# Reshaping a minibinder for a WhiB family regulator

The starting design is a 68-residue minibinder for a WhiB family transcriptional regulator from *Scardovia wiggsiae*. All structures and binding effects here are predicted by computer, not measured.

Target: MTSFRKTSAVRGKGSSVMAWQEAARCRGLSARRADELFFAERPTRSGTAQAVLFCHQCPVRCECAALGLAYSFEQGIFGGLPFYARKALRVLFYERVEVDHRAFERAAVRDRFVAFRDFIDKDPEVLVEAVVKGREDAHAAQRRRQATQPVQRVSRVPVGESVPMGAQGILF

Starting design: MILRFKNPEEYRRFFESLKREAEKSGLKVSIDFKPDGSAVVRLSDGDTLFFRRVKSRDNRIVFFLRIE

Backbone model:
């Protein structure tokens, strides 16, 4: 057996900022398990909680979430965070990290990744906080739409991939 | 990370968005789209992103391995 350790690049923030991908917990999932855990057609609260818990046990969850933020991905689950929660995490970042917003959004992707990762690493509970805030923000927006619409819109609070959307993709 | 694409347009749009974001940073981007739907994104700063497609009946792309 080689002495190569696939996780040796985990938290190895010196030479390659993307080497952590080999340590991701989801790397070992089959497509079937990934579907059951993350992409249920009708997600339940229990199933969604299991997906969040799965990613919270990932040794590279902070790097994974930072990747989703750095590239501004609108799809997928990164560090347990669907897009609505990553939007909330970005807000928390700007509230707590002193950066010029315009300059930061124009910074190199690698520099944005490092800043997001370091922010999350200092307090990984911010990932849970982002899910909570993201749900609250989505719920508040739903209440505003219902208060201004003549016909009540049926909606669920998004959690992970909570609302299926036909062929256009998964609403997170 | 976990991604699912329901149609080829979502797949294409994702990688176009990735490329656009990296190019905003001044990076050159090379994407090697494999016949099986996997992709390797090479960035001029030395970073590589691996997107391994897990073959399934519904063409899901799940997670990827990083090999440099």

The binder's first strand lies against target Phe38, Phe39 and Phe78. Its first helix covers target Tyr71 and Phe73, and its fourth strand meets target Met18, Leu67 and Tyr71. Each variant changes the working design, the best so far, and is compared with it.

## Variant 1

How does p.Phe14Tyr + p.Asp47His + p.Phe50Ile + p.Ser56Arg alter the interaction with the target?

Prediction: It is greatly diminished.

No reliable pose emerges. Binder Phe14 normally rests on target Phe73, while Asp47 pairs with target Arg110, a salt bridge histidine cannot supply. The other two positions only graze the target. No single change can be blamed.

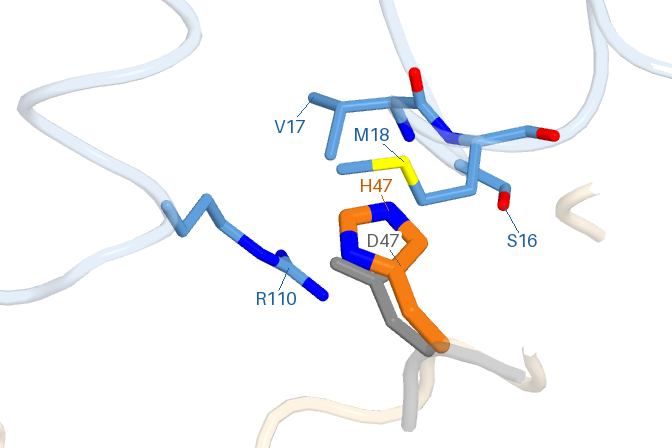
p.Asp47His, overlaid on the earlier pose, near target Met18 and Arg110 (old side chain gray, new orange, target blue). Dashes in these pictures mark polar contacts in a single prediction; the text follows the consensus of the predictions, so the two can differ.

## Variant 2

Does p.Phe5Tyr + p.Ala22Leu raise, lower or preserve binding?

Prediction: It lowers it sharply.

The larger Leu22 in the binder's helix reaches target Tyr71, but the pose shifts. Position 5 leaves target Gln75, and the first strand loses its backbone hydrogen bond to target Ile77, possibly outweighing the new packing.

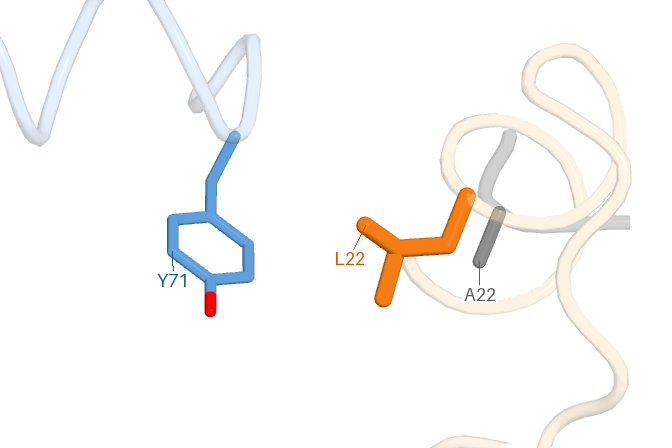
p.Ala22Leu beside target Tyr71, with the old binder overlaid on the new pose.

## Variant 3

Does p.Leu43Asp make the binder stick better?

Prediction: Yes, binding improves, and this becomes the working design.

Position 43, on the third strand, only brushes target Tyr71 before and after, so its own contacts do not explain the gain. Elsewhere, binder Ala22 settles on target Val109 and Lys24 bonds to the target's Glu105 backbone, while Asp45 loses its salt bridge to target Arg110.

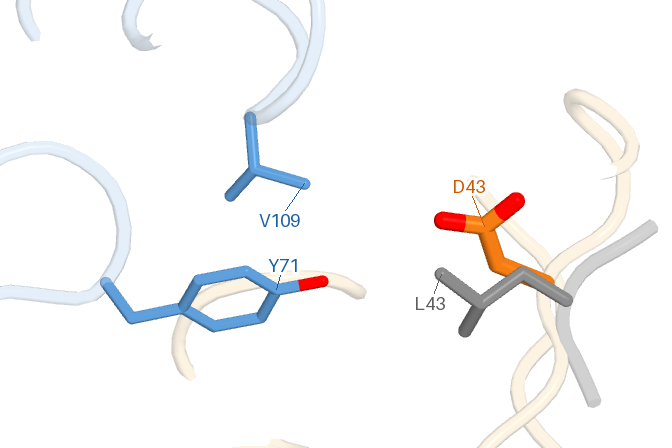
p.Leu43Asp with target Tyr71 and Val109.

## Variant 4

How would you characterise the impact of p.Leu3His + p.Arg66Trp on the bound state?

Prediction: It is strongly destabilised.

Histidine, more polar than leucine, stays against target Gln75 and Gly76 but loses hydrophobic Phe78. Trp66, on the fifth strand, gains packing on target Arg27. Either change could be responsible.

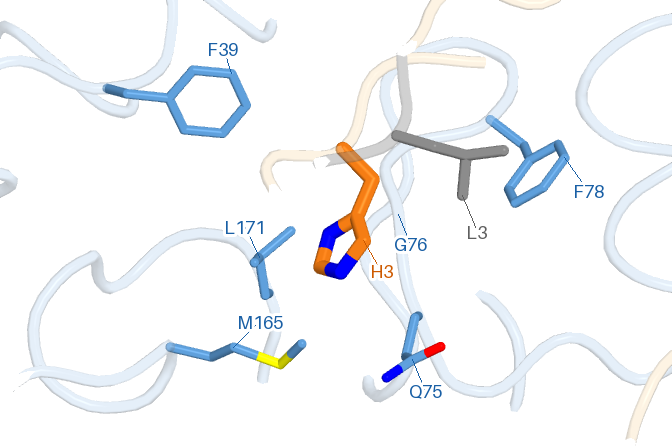
p.Leu3His near target Gln75, Gly76 and Phe78.

## Variant 5

Is p.Arg4Lys expected to increase affinity?

Prediction: No; little difference is expected, so Arg4 stays.

Lysine still lies on target Phe39, trading a hydrogen bond to that residue's backbone for a salt bridge with target Asp35. Either long, positive side chain seems to fit.

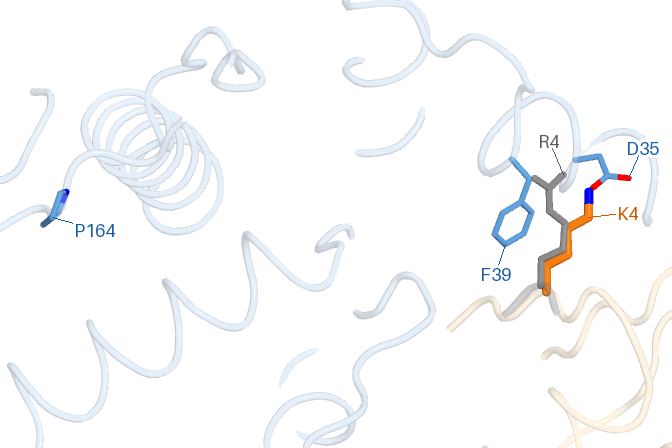
p.Arg4Lys with target Asp35 and Phe39.

## Variant 6

With p.Leu49Thr, would the complex be more or less stable?

Prediction: Much less stable.

Leu49, on the fourth strand, nestles among target Met18, Leu67 and Tyr71. Shorter, polar threonine probably cannot fill this hydrophobic site, and the binder finds no dependable pose.

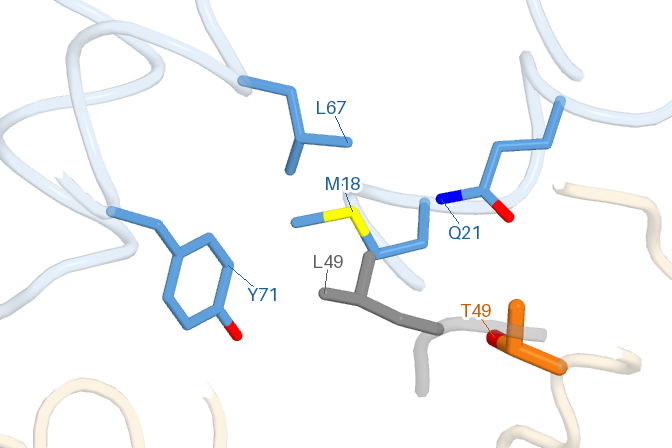
p.Leu49Thr with target Met18, Leu67 and Tyr71.

## Variant 7

How does p.Glu21Thr + p.Lys55Phe alter the interaction?

Prediction: It is severely diminished.

Thr21 keeps the helix touching target Tyr71 but gives up glutamate's hydrogen bond to target Ser72 and salt bridge to Arg112. Loop position 55 merely skims target Ala31 either way, making the lost polar contacts the likelier cause.

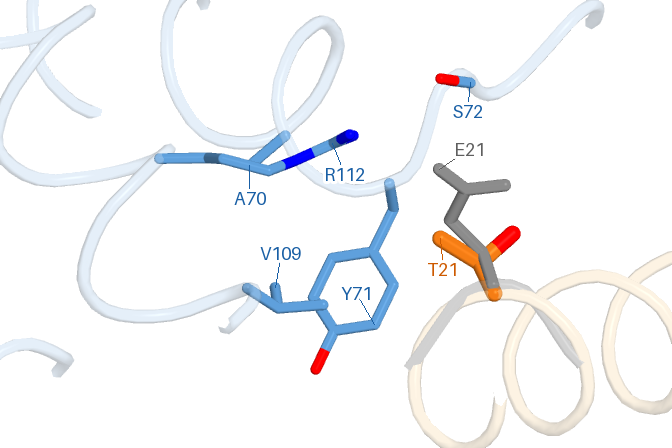
p.Glu21Thr near target Tyr71, Ser72 and Arg112.

## Variant 8

Does p.Arg57Asp raise, lower or preserve binding?

Prediction: It roughly preserves it, and Arg57 stays.

This loop arginine leans on target Arg32, whereas aspartate makes no lasting contact. That packing apparently contributes little.

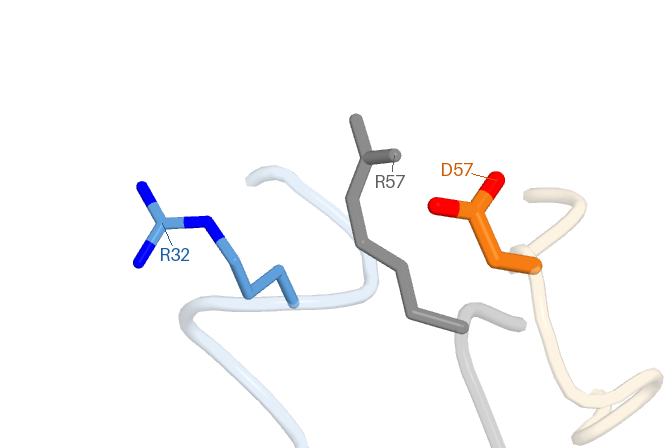
p.Arg57Asp with target Arg32.

## Variant 9

Does p.Leu49Phe + p.Arg60Ser help the binder hold on?

Prediction: No, binding becomes far worse.

No convincing pose remains. Phenylalanine may crowd the site between target Met18, Leu67 and Tyr71, but serine also removes the loop's salt bridge to target Glu41, so the cause is unresolved.

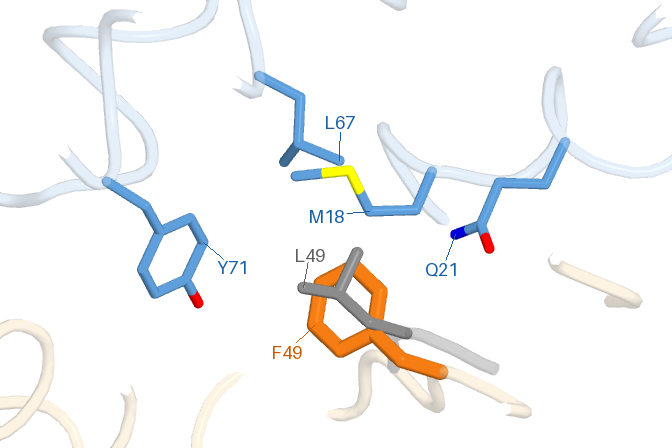
p.Leu49Phe with target Met18, Leu67 and Tyr71.

## Variant 10

What impact does p.Leu18Trp have on the bound state?

Prediction: It is heavily destabilised.

Binder Leu18 fits the helix against target Tyr71 and Phe73. With tryptophan, the pose becomes uncertain, suggesting its rings are too bulky here.

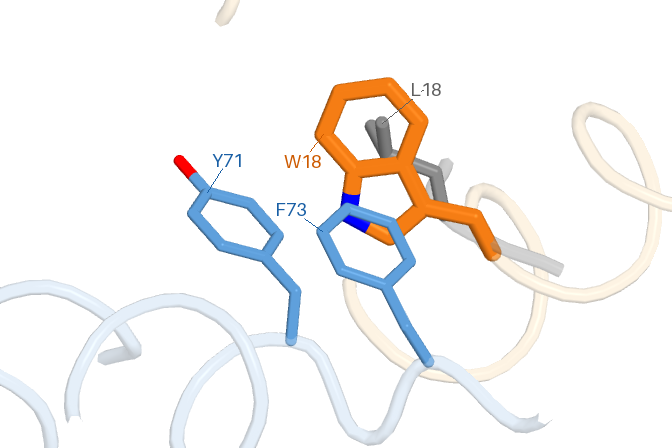
p.Leu18Trp with target Tyr71 and Phe73.

## Variant 11

Is p.Met1Pro + p.Ile2Tyr + p.Ser25Gly + p.Lys55Ile expected to increase affinity?

Prediction: Yes, an increase is expected, and all four changes enter the working design.

Pro1 keeps target Phe78 and adds Cys64. Tyr2 loses the backbone bond to target Ile77, but extends its packing to Ala34 and hydrogen-bonds to the Cys26 backbone. Gly25 exchanges packing on target Ala107 and Ala108 for a backbone bond to Arg106. Ile55 still only grazes the target. The credit cannot be divided.

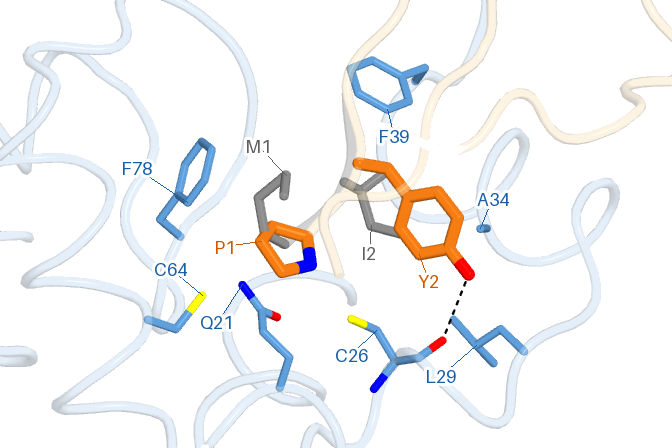
p.Ile2Tyr and p.Met1Pro with target Cys26, Ala34, Phe39, Cys64 and Phe78.

## Variant 12

With p.Ser17Lys + p.Val54Tyr, would the complex be more or less stable?

Prediction: Less stable.

Unlike serine, Lys17 reaches from the helix to the target's Ser72 backbone and pairs with its Glu74. Loop residue Tyr54 touches target Ala31, as valine does. Binder Glu21 slips off target Tyr71, but the contacts leave the decline largely unexplained.

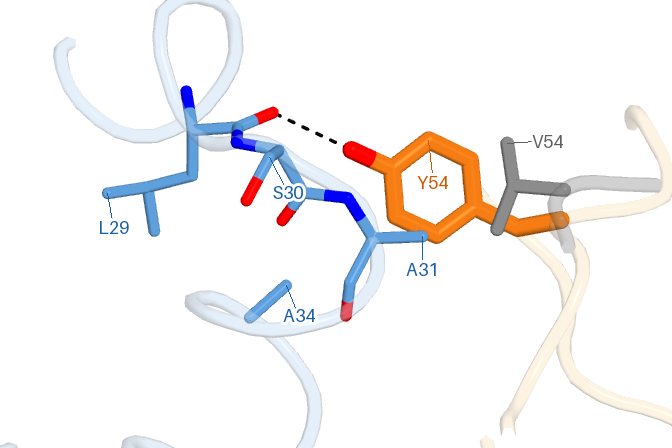
p.Val54Tyr near target Ala31 and Ala34.

## Variant 13

How does p.Ser17Lys + p.Ala22Ile alter the interaction?

Prediction: It is enhanced, and both changes join the working design.

Lys17 again bonds to the target's Ser72 backbone and lies against Glu74. Ile22 spans target Tyr71 and Val109, hydrophobic surface that alanine hardly reaches. Since Lys17 also appears in variant 12, Tyr54 is the likelier liability there, though neither change here is tested alone.

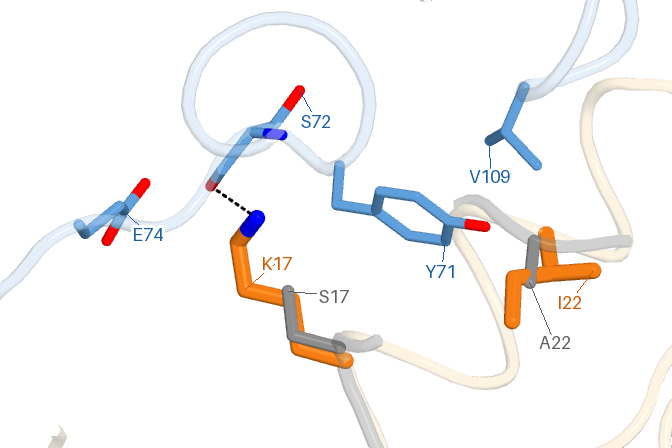
p.Ala22Ile and p.Ser17Lys with target Tyr71, Ser72, Glu74 and Val109.

## Variant 14

Does p.Lys24Met raise, lower or preserve binding?

Prediction: It more or less preserves it, so Lys24 stays.

Methionine gives up the helix's hydrogen bond to the target's Glu105 backbone and its packing on Arg106. It also removes a positive charge near target Arg112, and these effects may cancel.

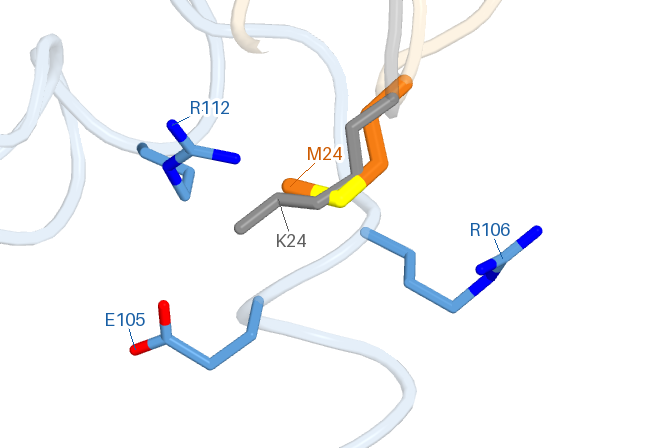
p.Lys24Met with target Glu105, Arg106 and Arg112.

## Variant 15

Does p.Arg4Ile + p.Asp47Trp make the binder stick better?

Prediction: No, binding worsens.

Ile4 packs against target Phe38 and Phe39 but loses arginine's salt bridge to Asp35. Trp47 spreads across target Met18, Tyr71 and Phe113, sacrificing hydrogen bonds to Ser16 and Val17 and the Arg110 salt bridge. The pose moves, and the added hydrophobic contact apparently fails to compensate.

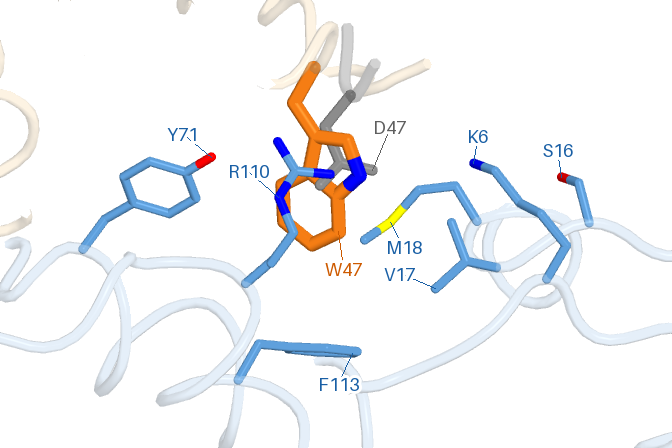
p.Asp47Trp near target Ser16, Val17, Met18, Tyr71, Arg110 and Phe113.

## Variant 16

How does p.Leu49Val affect the bound state?

Prediction: It is greatly destabilised.

Valine keeps target Tyr71 but no longer reaches Met18. Together with the threonine result, this suggests that position 49 needs leucine's length as well as a hydrophobic surface.

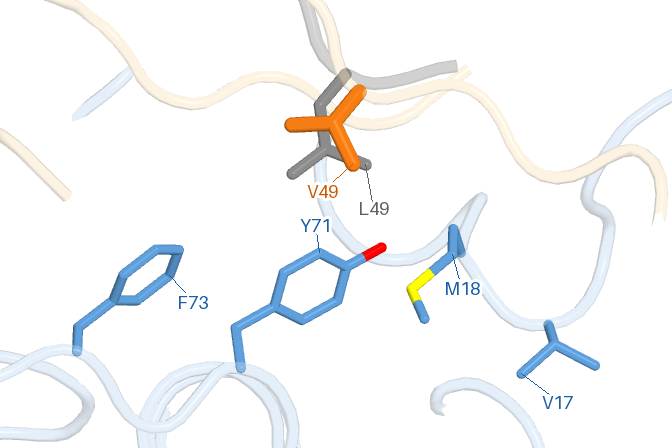
p.Leu49Val with target Met18 and Tyr71.

## What the target wants

The best design is variant 13, predicted to bind far better than the start, with a confidently modelled interface. It carries p.Met1Pro + p.Ile2Tyr + p.Ser17Lys + p.Ala22Ile + p.Leu43Asp + p.Ser25Gly + p.Lys55Ile.

Final design: PYLRFKNPEEYRRFFEKLKREIEKGGLKVSIDFKPDGSAVVRDSDGDTLFFRRVISRDNRIVFFLRIE

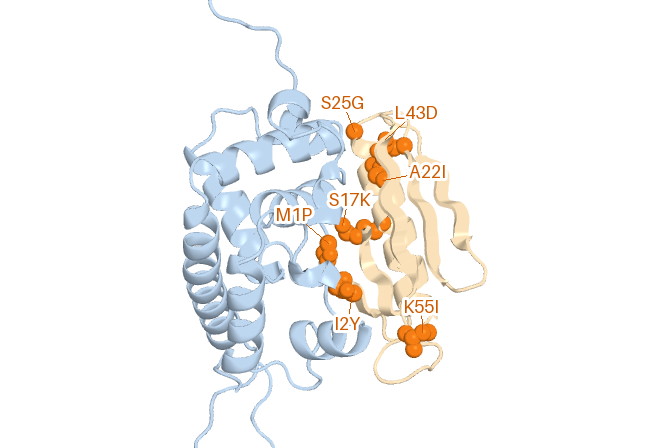
The final complex, with the target pale blue, the binder pale orange and changed side chains as orange spheres.

The predictions favor medium-sized hydrophobic side chains around target Tyr71. The clearest evidence is for binder Leu18 and Leu49, with Ile22 supported as part of a pair. At the binder's N-terminus, they favor Pro1, Tyr2 and Leu3 covering target Phe38, Phe39 and Phe78, although these are tested only in combinations.

Around that packing, they favor Asp43, for unclear reasons, and keeping complementary charges: arginine or lysine at binder position 4 for target Asp35, Glu21 for target Arg112, and Asp47 for target Arg110. Binder positions 24 and 57 appear more tolerant. The predictions argue against shortening Leu49, putting tryptophan at position 18, or trading salt bridges for hydrophobic bulk.